An aspartate stood out on one helix of our target, its negative charge right beside an oily patch of phenylalanine and leucines. The target was a Peptococcaceae protein of the ribosomal protein L7Ae/L30e/S12e/Gadd45 family, and the binder was a nanobody of 125 residues. Every structure and change in binding described here was computed, not measured in the lab.

The target sequence: MLQPMYQLLGLACRAGKLVSGDLAVKDAVAGGKGKLLLIAGDCSERTSNNFKQLALKYKIPLLECSTKADLGGSIGKTPRSVAVVIGDDFAQGVLKAAENGGVSVVKL

The starting nanobody: QVQLVESGGGVVQPGRSLRLSCAASGSISSLDIIGWYRQAPGKQRELVASIIVQFDITNYADSVKGRFTISRDNSKNTMYLQMNSLKPEDTAVYYCYAKKIGSDGGEPGGQRTYWGQGTQVTVSS

In silico complex, binder last:
């Protein structure tokens, strides 16, 4: 049921509206561009806490994906712990697809 | 290269309805995202409603949920925005838009966005 969510992440990446990796995500969020944060469910506790705090600070919705492999694979890359969507329409689409698949948004 | 032409804007009293149309010069079923933005005087352009075409996923801004409905007719290459219970805060220029995502060889910016010229909606007593 999460296939549309991951396909939309891939679409956002091809459109240039998604960045991944710790530093790139922090930079995009600090620059006011982040619209939706994604973290992998199997990332380290430190990584998870760092990006949950970042989402809270900038008031960005956050989704927990299943694994680093799934997140990375959806955007054609090696396993990724974090990503951020930077387009409003892409972010809303991903959120809706996640809700349709039974995944709750982590409200911060 | 897709051309988009809006129609249906106007001046209405609060509580009334308007239906906006956006005719596309090409097939809307081949686009990736279609929808509506609006821009009120002195404000940034904001997303009103969109359809993710491949999955038929519709989205709405919180300010319009329950009042506005986006729809499309693929056979007429036209999208619509039904705007009910209009408020003075809905006063804006409404733009239909469409996105096509292409292969870019892995570089960012592999999207093309098409905009209509806009149609004015004014809600006033």
């Amino acid at each position: 049921m999460l296939q549309p969510m991951y396909q939309l992440l891939g679409l956002a990446c091809r459109a240039g509206k998604l960045v991944s990796g710790d530093l790139a995500v922090k930079d995009a969020v600090a620059g006011g561009k982040g619209k939706l944060l994604l973290i992998a469910g199997d990332c380290s506790e430190r990584t998870s806490n760092n990006f949950k705090q970042l989402a809270l600070k900038y008031k960005i919705p956050l989704l927990e994906c299943s694994t680093k492999a799934d997140l990375g694979g959806s955007i054609g890359k090696t396993p990724r712990s974090v990503a951020v969507v930077i387009g409003d329409d892409f972010a809303q689409g991903v959120l809706k697809a996640a809700e349709n698949g039974g995944v709750s948004v982590v409200k911060l | 290269q897709v051309q988009l032409v809006e129609s249906g804007g106007g001046v209405v009293q609060p509580g009334r309805s308007l239906r906006l149309s956006c005719a596309a010069s090409g097939s809307i079923s081949s686009l990736d995202i279609i929808g509506w933005y609006r821009q009120a005087p002195g404000k940034q352009r904001e997303l009103v409603a969109s359809i993710i075409v491949q999955f038929d996923i519709t989205n709405y801004a919180d300010s319009v949920k329950g009042r506005f409905t986006i729809s499309r007719d693929n056979s007429k290459n036209t999208m619509y925005l039904q705007m009910n219970s209009l408020k003075p805060e809905d006063t804006a220029v409404y733009y239909c838009y469409a996105k096509k995502i292409g292969s870019d060889g892995g570089e960012p910016g592999g999207q093309r966005t098409y905009w209509g010229q806009g149609t004015q909606v004014t809600v006033s007593s």

Numbering ran straight along each chain, with no antibody convention, which made that aspartate D89. The binder met it with a salt bridge from K99 and a hydrogen bond from Y97, both in CDR3, the third binding loop. From there, a script chose the swaps.

Round one combined I52->G and G110->D. In CDR2, I52 had rested against target L8 and G93, while G110 in CDR3 shared a backbone hydrogen bond with target R14. Versus the starting design, this variant was predicted to be the weaker binder, and it was dropped. It had no reliable placement on the target. Losing a hydrophobic side chain or a flexible glycine could each have been responsible.

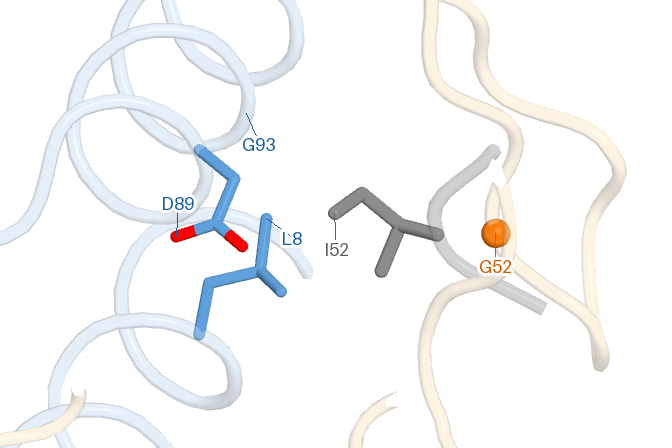
I52->G laid onto the earlier pose near target L8, D89 and G93, with the old side chain gray, the new residue orange and the target blue. Throughout, dashed lines are the polar contacts of just the one model drawn; the discussion ignores those that don't recur across predictions.

Round two tried I52->V, again beside target L8 and G93, with K99->R at the salt bridge to target D89. In the predictions, this looked like a better binder than the start, and both swaps were carried forward. V52 kept L8 but let go of G93. R99 preserved the bridge and also lay against target D89 and F90, while binder Y97 settled against D89. Arginine's broad, flat tip may have suited a charge next to an aromatic ring, though neither swap was tested alone.

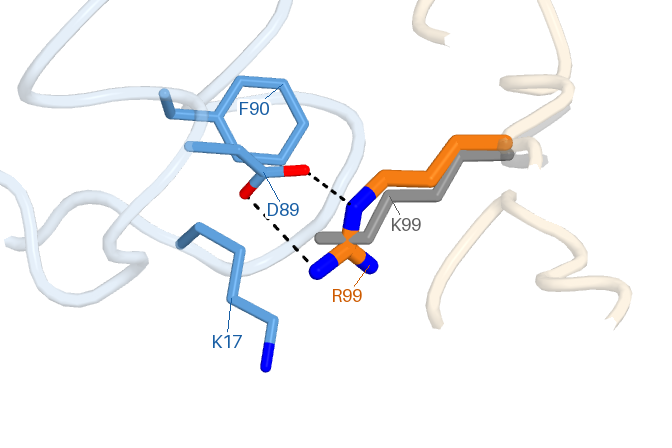
K99->R beside target K17, D89 and F90.

Round three made Q54->I and R99->A. In CDR2, Q54 had hydrogen-bonded to target Q7, and R99 had engaged target D89 and F90. The modelled bond with the target was far weaker than in the best design so far, and the pair was discarded. No trustworthy pose emerged, plausibly because neither replacement could supply the polar interaction it displaced.

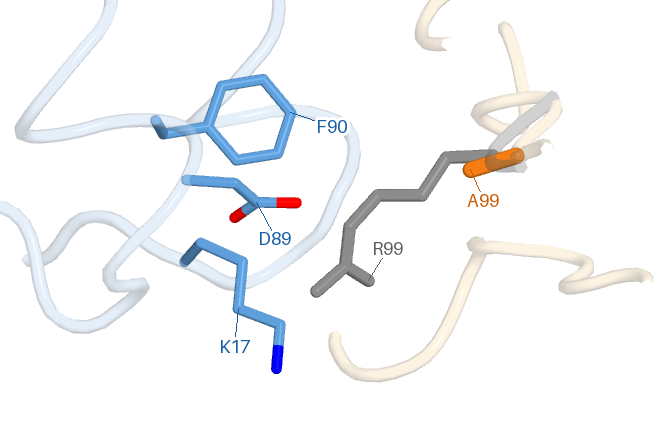
R99->A with target K17, D89 and F90.

Round four was a single swap in CDR3, I101->W. The isoleucine had nestled among target L11, R14, A15 and F90. This was predicted to weaken binding greatly, so isoleucine stayed. The variant could not be placed with confidence, and I would infer that tryptophan's double ring was too bulky for that hollow.

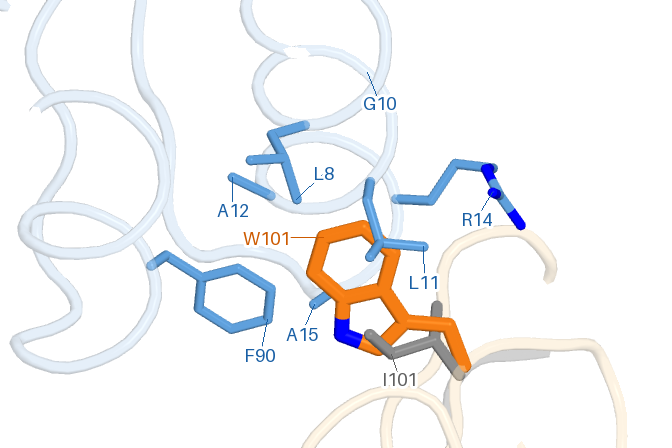
I101->W laid onto the earlier pose, among target residues including L11, R14, A15 and F90.

Round five paired D32->E with Y97->F. D32, in CDR1, had touched target L11, and Y97 had hydrogen-bonded to target D89. For predicted binding, the pair was highly detrimental and was left behind. The pose became uncertain. Phenylalanine lacked the hydroxyl for that hydrogen bond, a tempting explanation, but the longer acid at 32 could also have mattered.

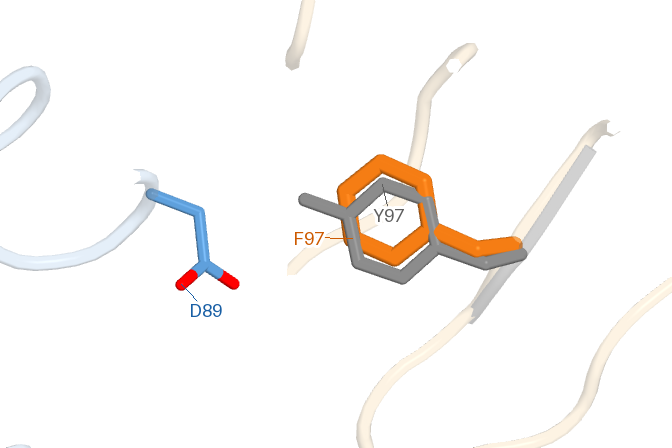
Y97->F next to target D89.

Round six brought I33->M and I101->A. I33, in CDR1, had leaned on target D89 and F90, and I101 had filled the hollow by target L11 and A15. Against the best design so far, this variant was expected to be much the weaker binder, and it was not kept. No dependable complex came out. A more flexible chain at 33, a shorter one at 101, or both may have loosened the packing around F90.

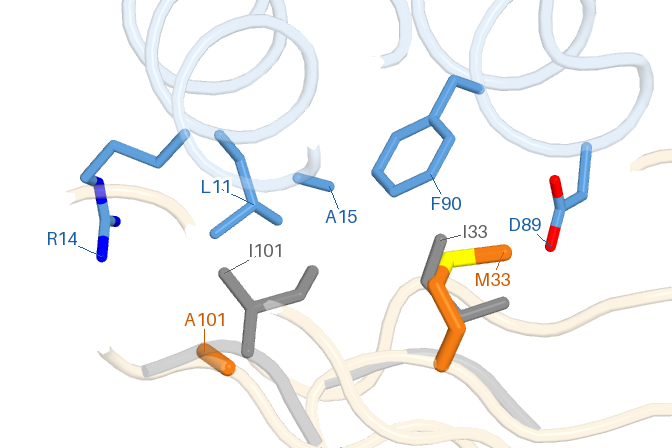
I101->A and I33->M laid onto the earlier pose, with target L11, R14, A15, D89 and F90.

Round seven tested D32->G alone, where the binder's aspartate had met target L11. By computation it looked like a far worse binder than the best design so far, so D32 remained. There was no convincing pose to inspect. The contact of an acid with a leucine hardly explained so large an effect; perhaps the aspartate also helped shape CDR1.

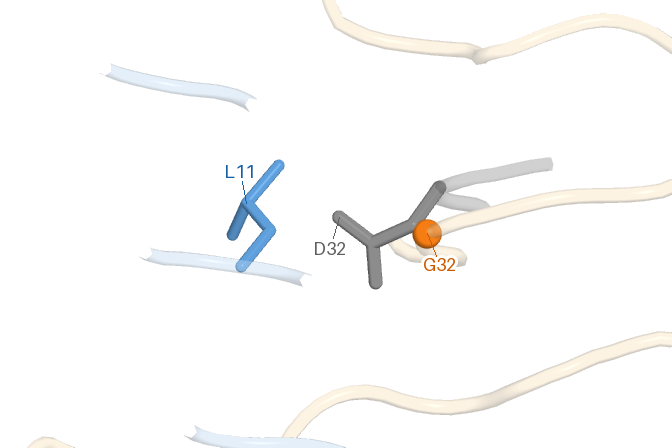
D32->G beside target L11.

Round eight joined V52->L to S103->T. V52 had sat against target L8, and S103 in CDR3 had only grazed target R14. The predicted hold on the target was far weaker than in the best design so far, and both swaps were set aside. L52 reached L8 and G93, and T103 still grazed R14, but binder Q54 lost its hydrogen bond to target Q7. Leucine, branching farther from the backbone than valine or isoleucine, may have nudged CDR2, although the threonine could not be ruled out.

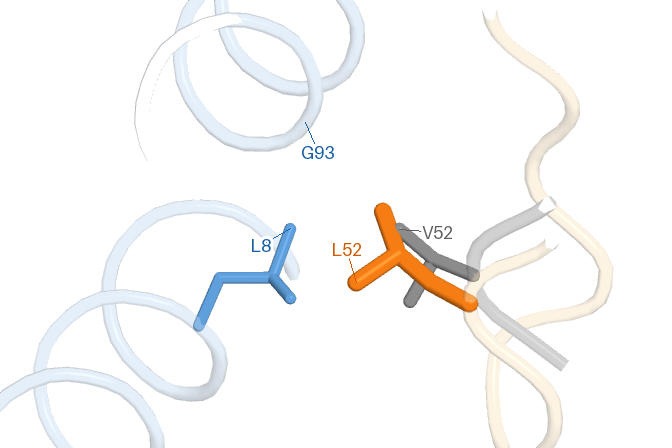
V52->L with target L8 and G93.

Round nine introduced T58->G and R99->Y. T58, in CDR2, had merely brushed target K96, whereas R99 had paired with target D89 and touched F90. Together they were predicted to weaken binding sharply, and neither survived. The binder found no clear position. Losing the positive charge facing D89 was a likely cause, as in round three, but again a second swap clouded the matter.

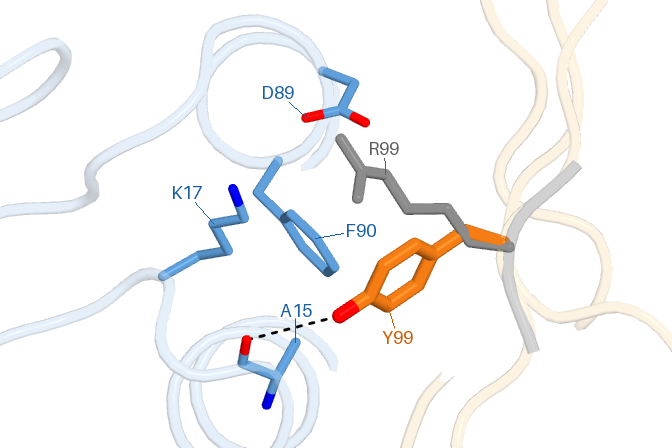
R99->Y near target A15, K17, D89 and F90.

Round ten tried I101->T, at the contact with target L11, R14, A15 and F90. As far as computed binding went, this was detrimental, and the best design so far stood. Threonine retained only R14. Elsewhere, binder T58 gained a backbone hydrogen bond to target K96, and binder F55 slipped off target L8. A hydroxyl probably made a poor match for this largely nonpolar spot.

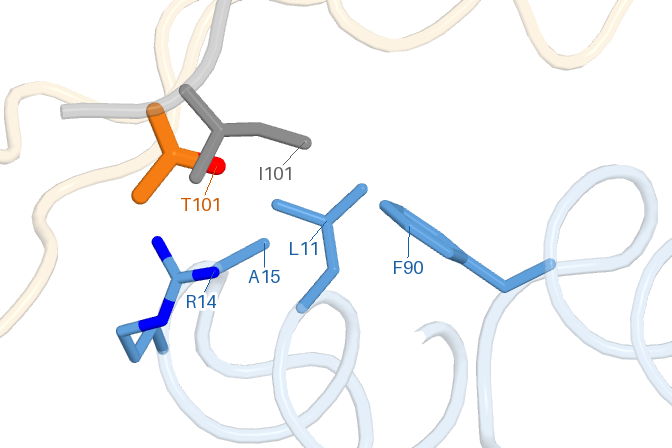
I101->T among target L11, R14, A15 and F90.

Round eleven made I101->V, trimming one carbon from the isoleucine in that same hollow. Versus the best design so far, the variant was predicted to be much the stronger binder, and V101 joined V52 and R99. Valine kept target L11, R14 and A15 and gave up F90, while binder G110 regained the backbone hydrogen bond to R14 seen at the start. A slightly smaller, still oily side chain may have let CDR3 sit more snugly.

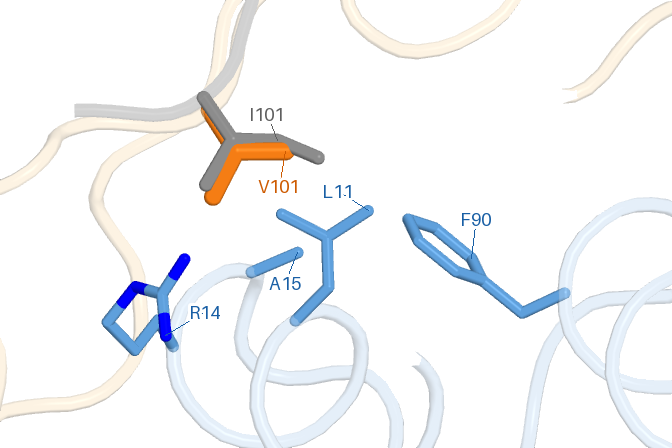
I101->V among target L11, R14, A15 and F90.

Round twelve coupled N59->E with V101->M. N59, in CDR2, had lain against target Q92, and V101 against target L11, R14 and A15. As modelled, this looked like a much poorer binder than the best design so far, and it was dropped. Its placement was unresolved. Methionine may have been too long, or the new negative charge unwelcome.

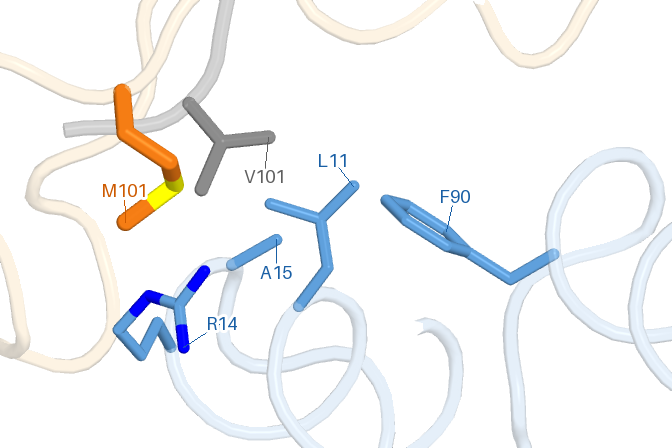
V101->M with target L11, R14, A15 and F90.

Round thirteen was V101->F, putting a ring where valine had touched target L11, R14 and A15. The computed association was far weaker than in the best design so far, so valine stayed. No credible pose appeared, and as with tryptophan, crowding seemed the likely reason.

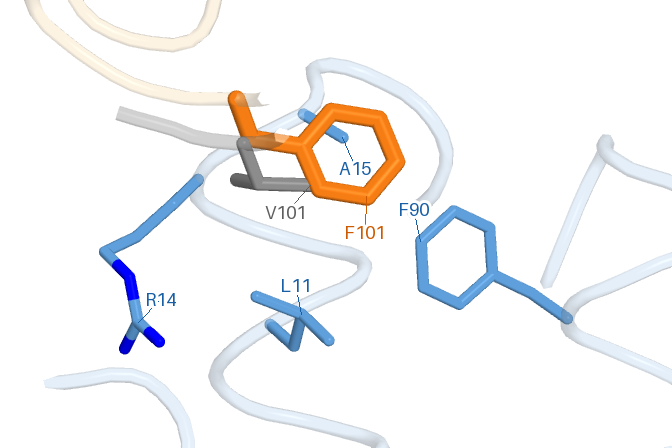
V101->F with target L11, R14, A15 and F90.

Round fourteen tried T58->Y, where the binder's threonine had skimmed target K96. It was predicted to leave binding about unchanged and was not adopted. Tyrosine likewise only skimmed K96, suggesting that this position lay at the rim, where extra bulk made little difference.

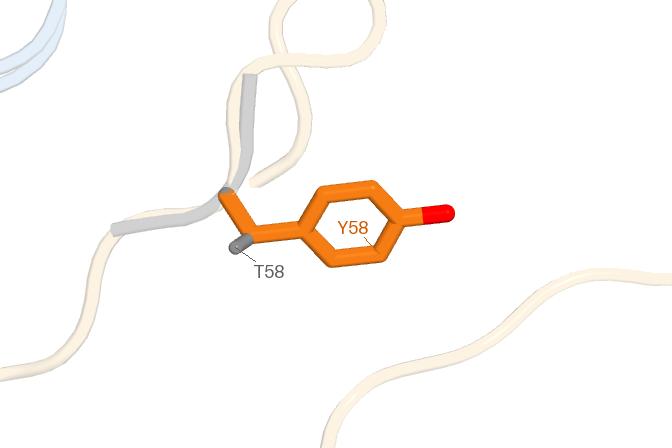
T58->Y, with no target residue near enough to be drawn.

Round fifteen made V101->A, at valine's contact with target L11, R14 and A15. For expected binding, this was severely detrimental, and valine was retained. The arrangement of the complex was left in doubt. Alanine's lone methyl presumably underfilled the hollow, so shrinking helped only up to a point.

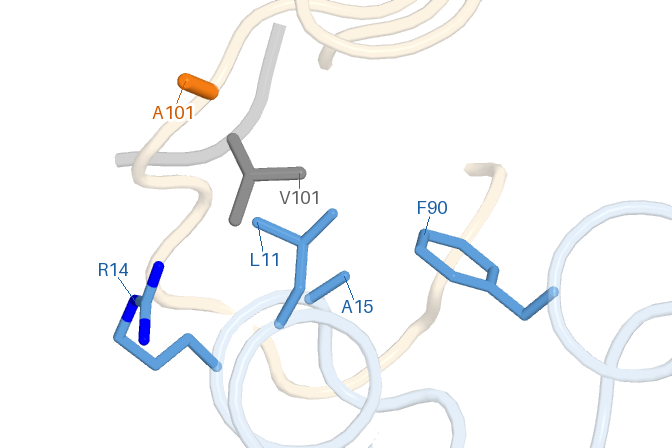
V101->A laid onto the earlier pose, with target L11, R14, A15 and F90.

Round sixteen changed CDR2 with V52->Q and I57->G. V52 had contacted target L8, and I57 had covered target K96 and A97. Compared with the best design so far, this was predicted to be a far weaker binder, and it went no further. It yielded no secure pose. Both swaps removed branched hydrophobic groups, and either loss might have unseated the loop.

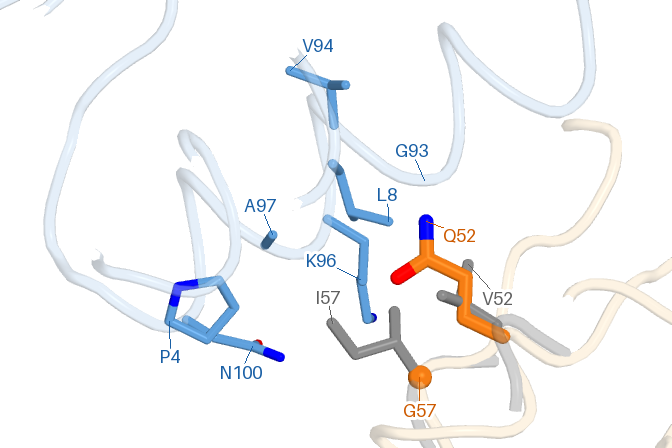
I57->G and V52->Q laid onto the earlier pose, near target residues including L8, G93, K96 and A97.

Round seventeen combined I57->A, at the contact with target K96 and A97, and V101->F, at target L11, R14 and A15. In the calculations it looked far worse at binding than the best design so far, and it was discarded. Its position could not be pinned down. Phenylalanine alone had already done comparable harm, so we learned little about position 57.

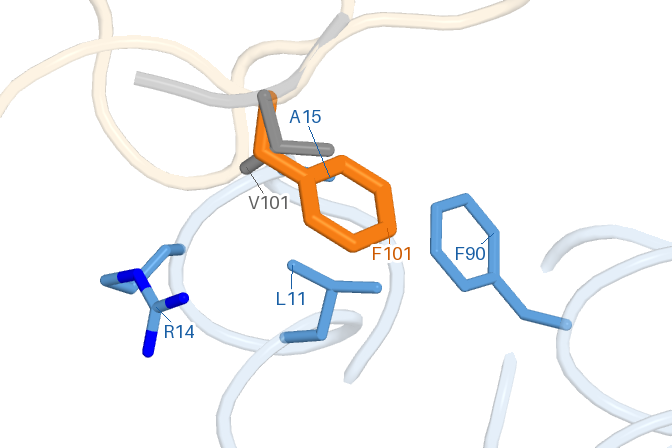
V101->F laid onto the earlier pose, with target L11, R14, A15 and F90.

Round eighteen paired S50->I with G110->N. S50, in CDR2, had made no consistent contact, and G110 had bonded backbone to backbone with target R14. The predicted bond with the target was stronger than in the best design so far, and both swaps were kept. I50 now pressed against target Q92, and N110 preserved the backbone bond. Binder N59 gained hydrogen bonds to Q92, including its backbone, and touched target K96. Binder F55 left target L8, and R99 kept its salt bridge but no longer packed against target D89 or sat near the like-charged K17. Isoleucine may have filled a gap by Q92, though the credit belonged to the pair.

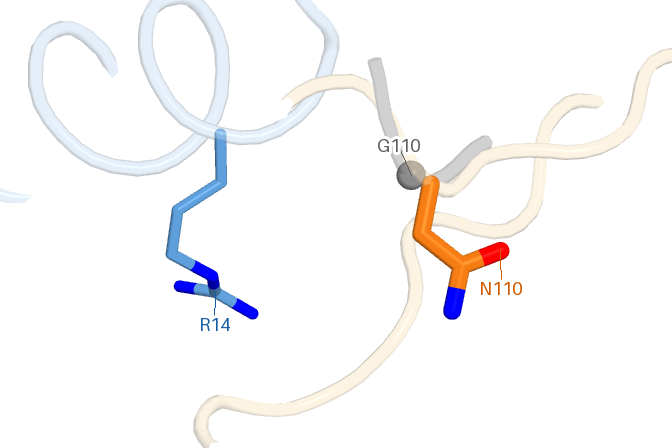
G110->N beside target R14.

That design, carrying S50->I, I52->V, K99->R, I101->V and G110->N, was the overall best. It was predicted to bind far better than the start, with a confidently modelled interface.

Its sequence: QVQLVESGGGVVQPGRSLRLSCAASGSISSLDIIGWYRQAPGKQRELVAIIVVQFDITNYADSVKGRFTISRDNSKNTMYLQMNSLKPEDTAVYYCYARKVGSDGGEPGNQRTYWGQGTQVTVSS

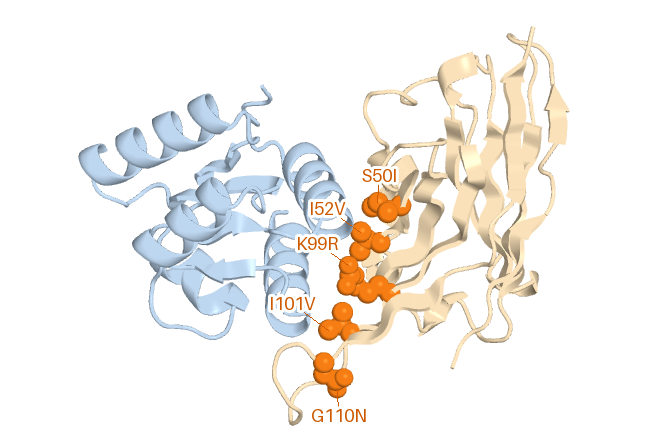
The whole final complex, target pale blue and binder pale orange, with side chains that differ from the start as orange spheres.

So what did this target want? Most clearly, the predictions favored a compact, branched, nonpolar side chain at binder position 101, against target L11, R14 and A15, with valine ahead of isoleucine. Facing target D89, they favored a positive charge at 99 and a hydrogen-bonding tyrosine at 97, with I33 alongside. In CDR2, they favored branched hydrophobic residues at 50, 52 and 57, with the amides Q54 and N59 bonding to target Q7 and Q92. Apart from 101, those preferences rested on paired swaps. The best design also held target R14 through the CDR3 backbone and a salt bridge from D104, while position 58 had room for a larger residue.

The predictions argued against glycine at 32, against giving up the polar partners of target D89, and, less directly, against leucine, glutamine or glycine at 52. Above all, they disfavored an aromatic ring, a polar threonine or a tiny alanine at 101.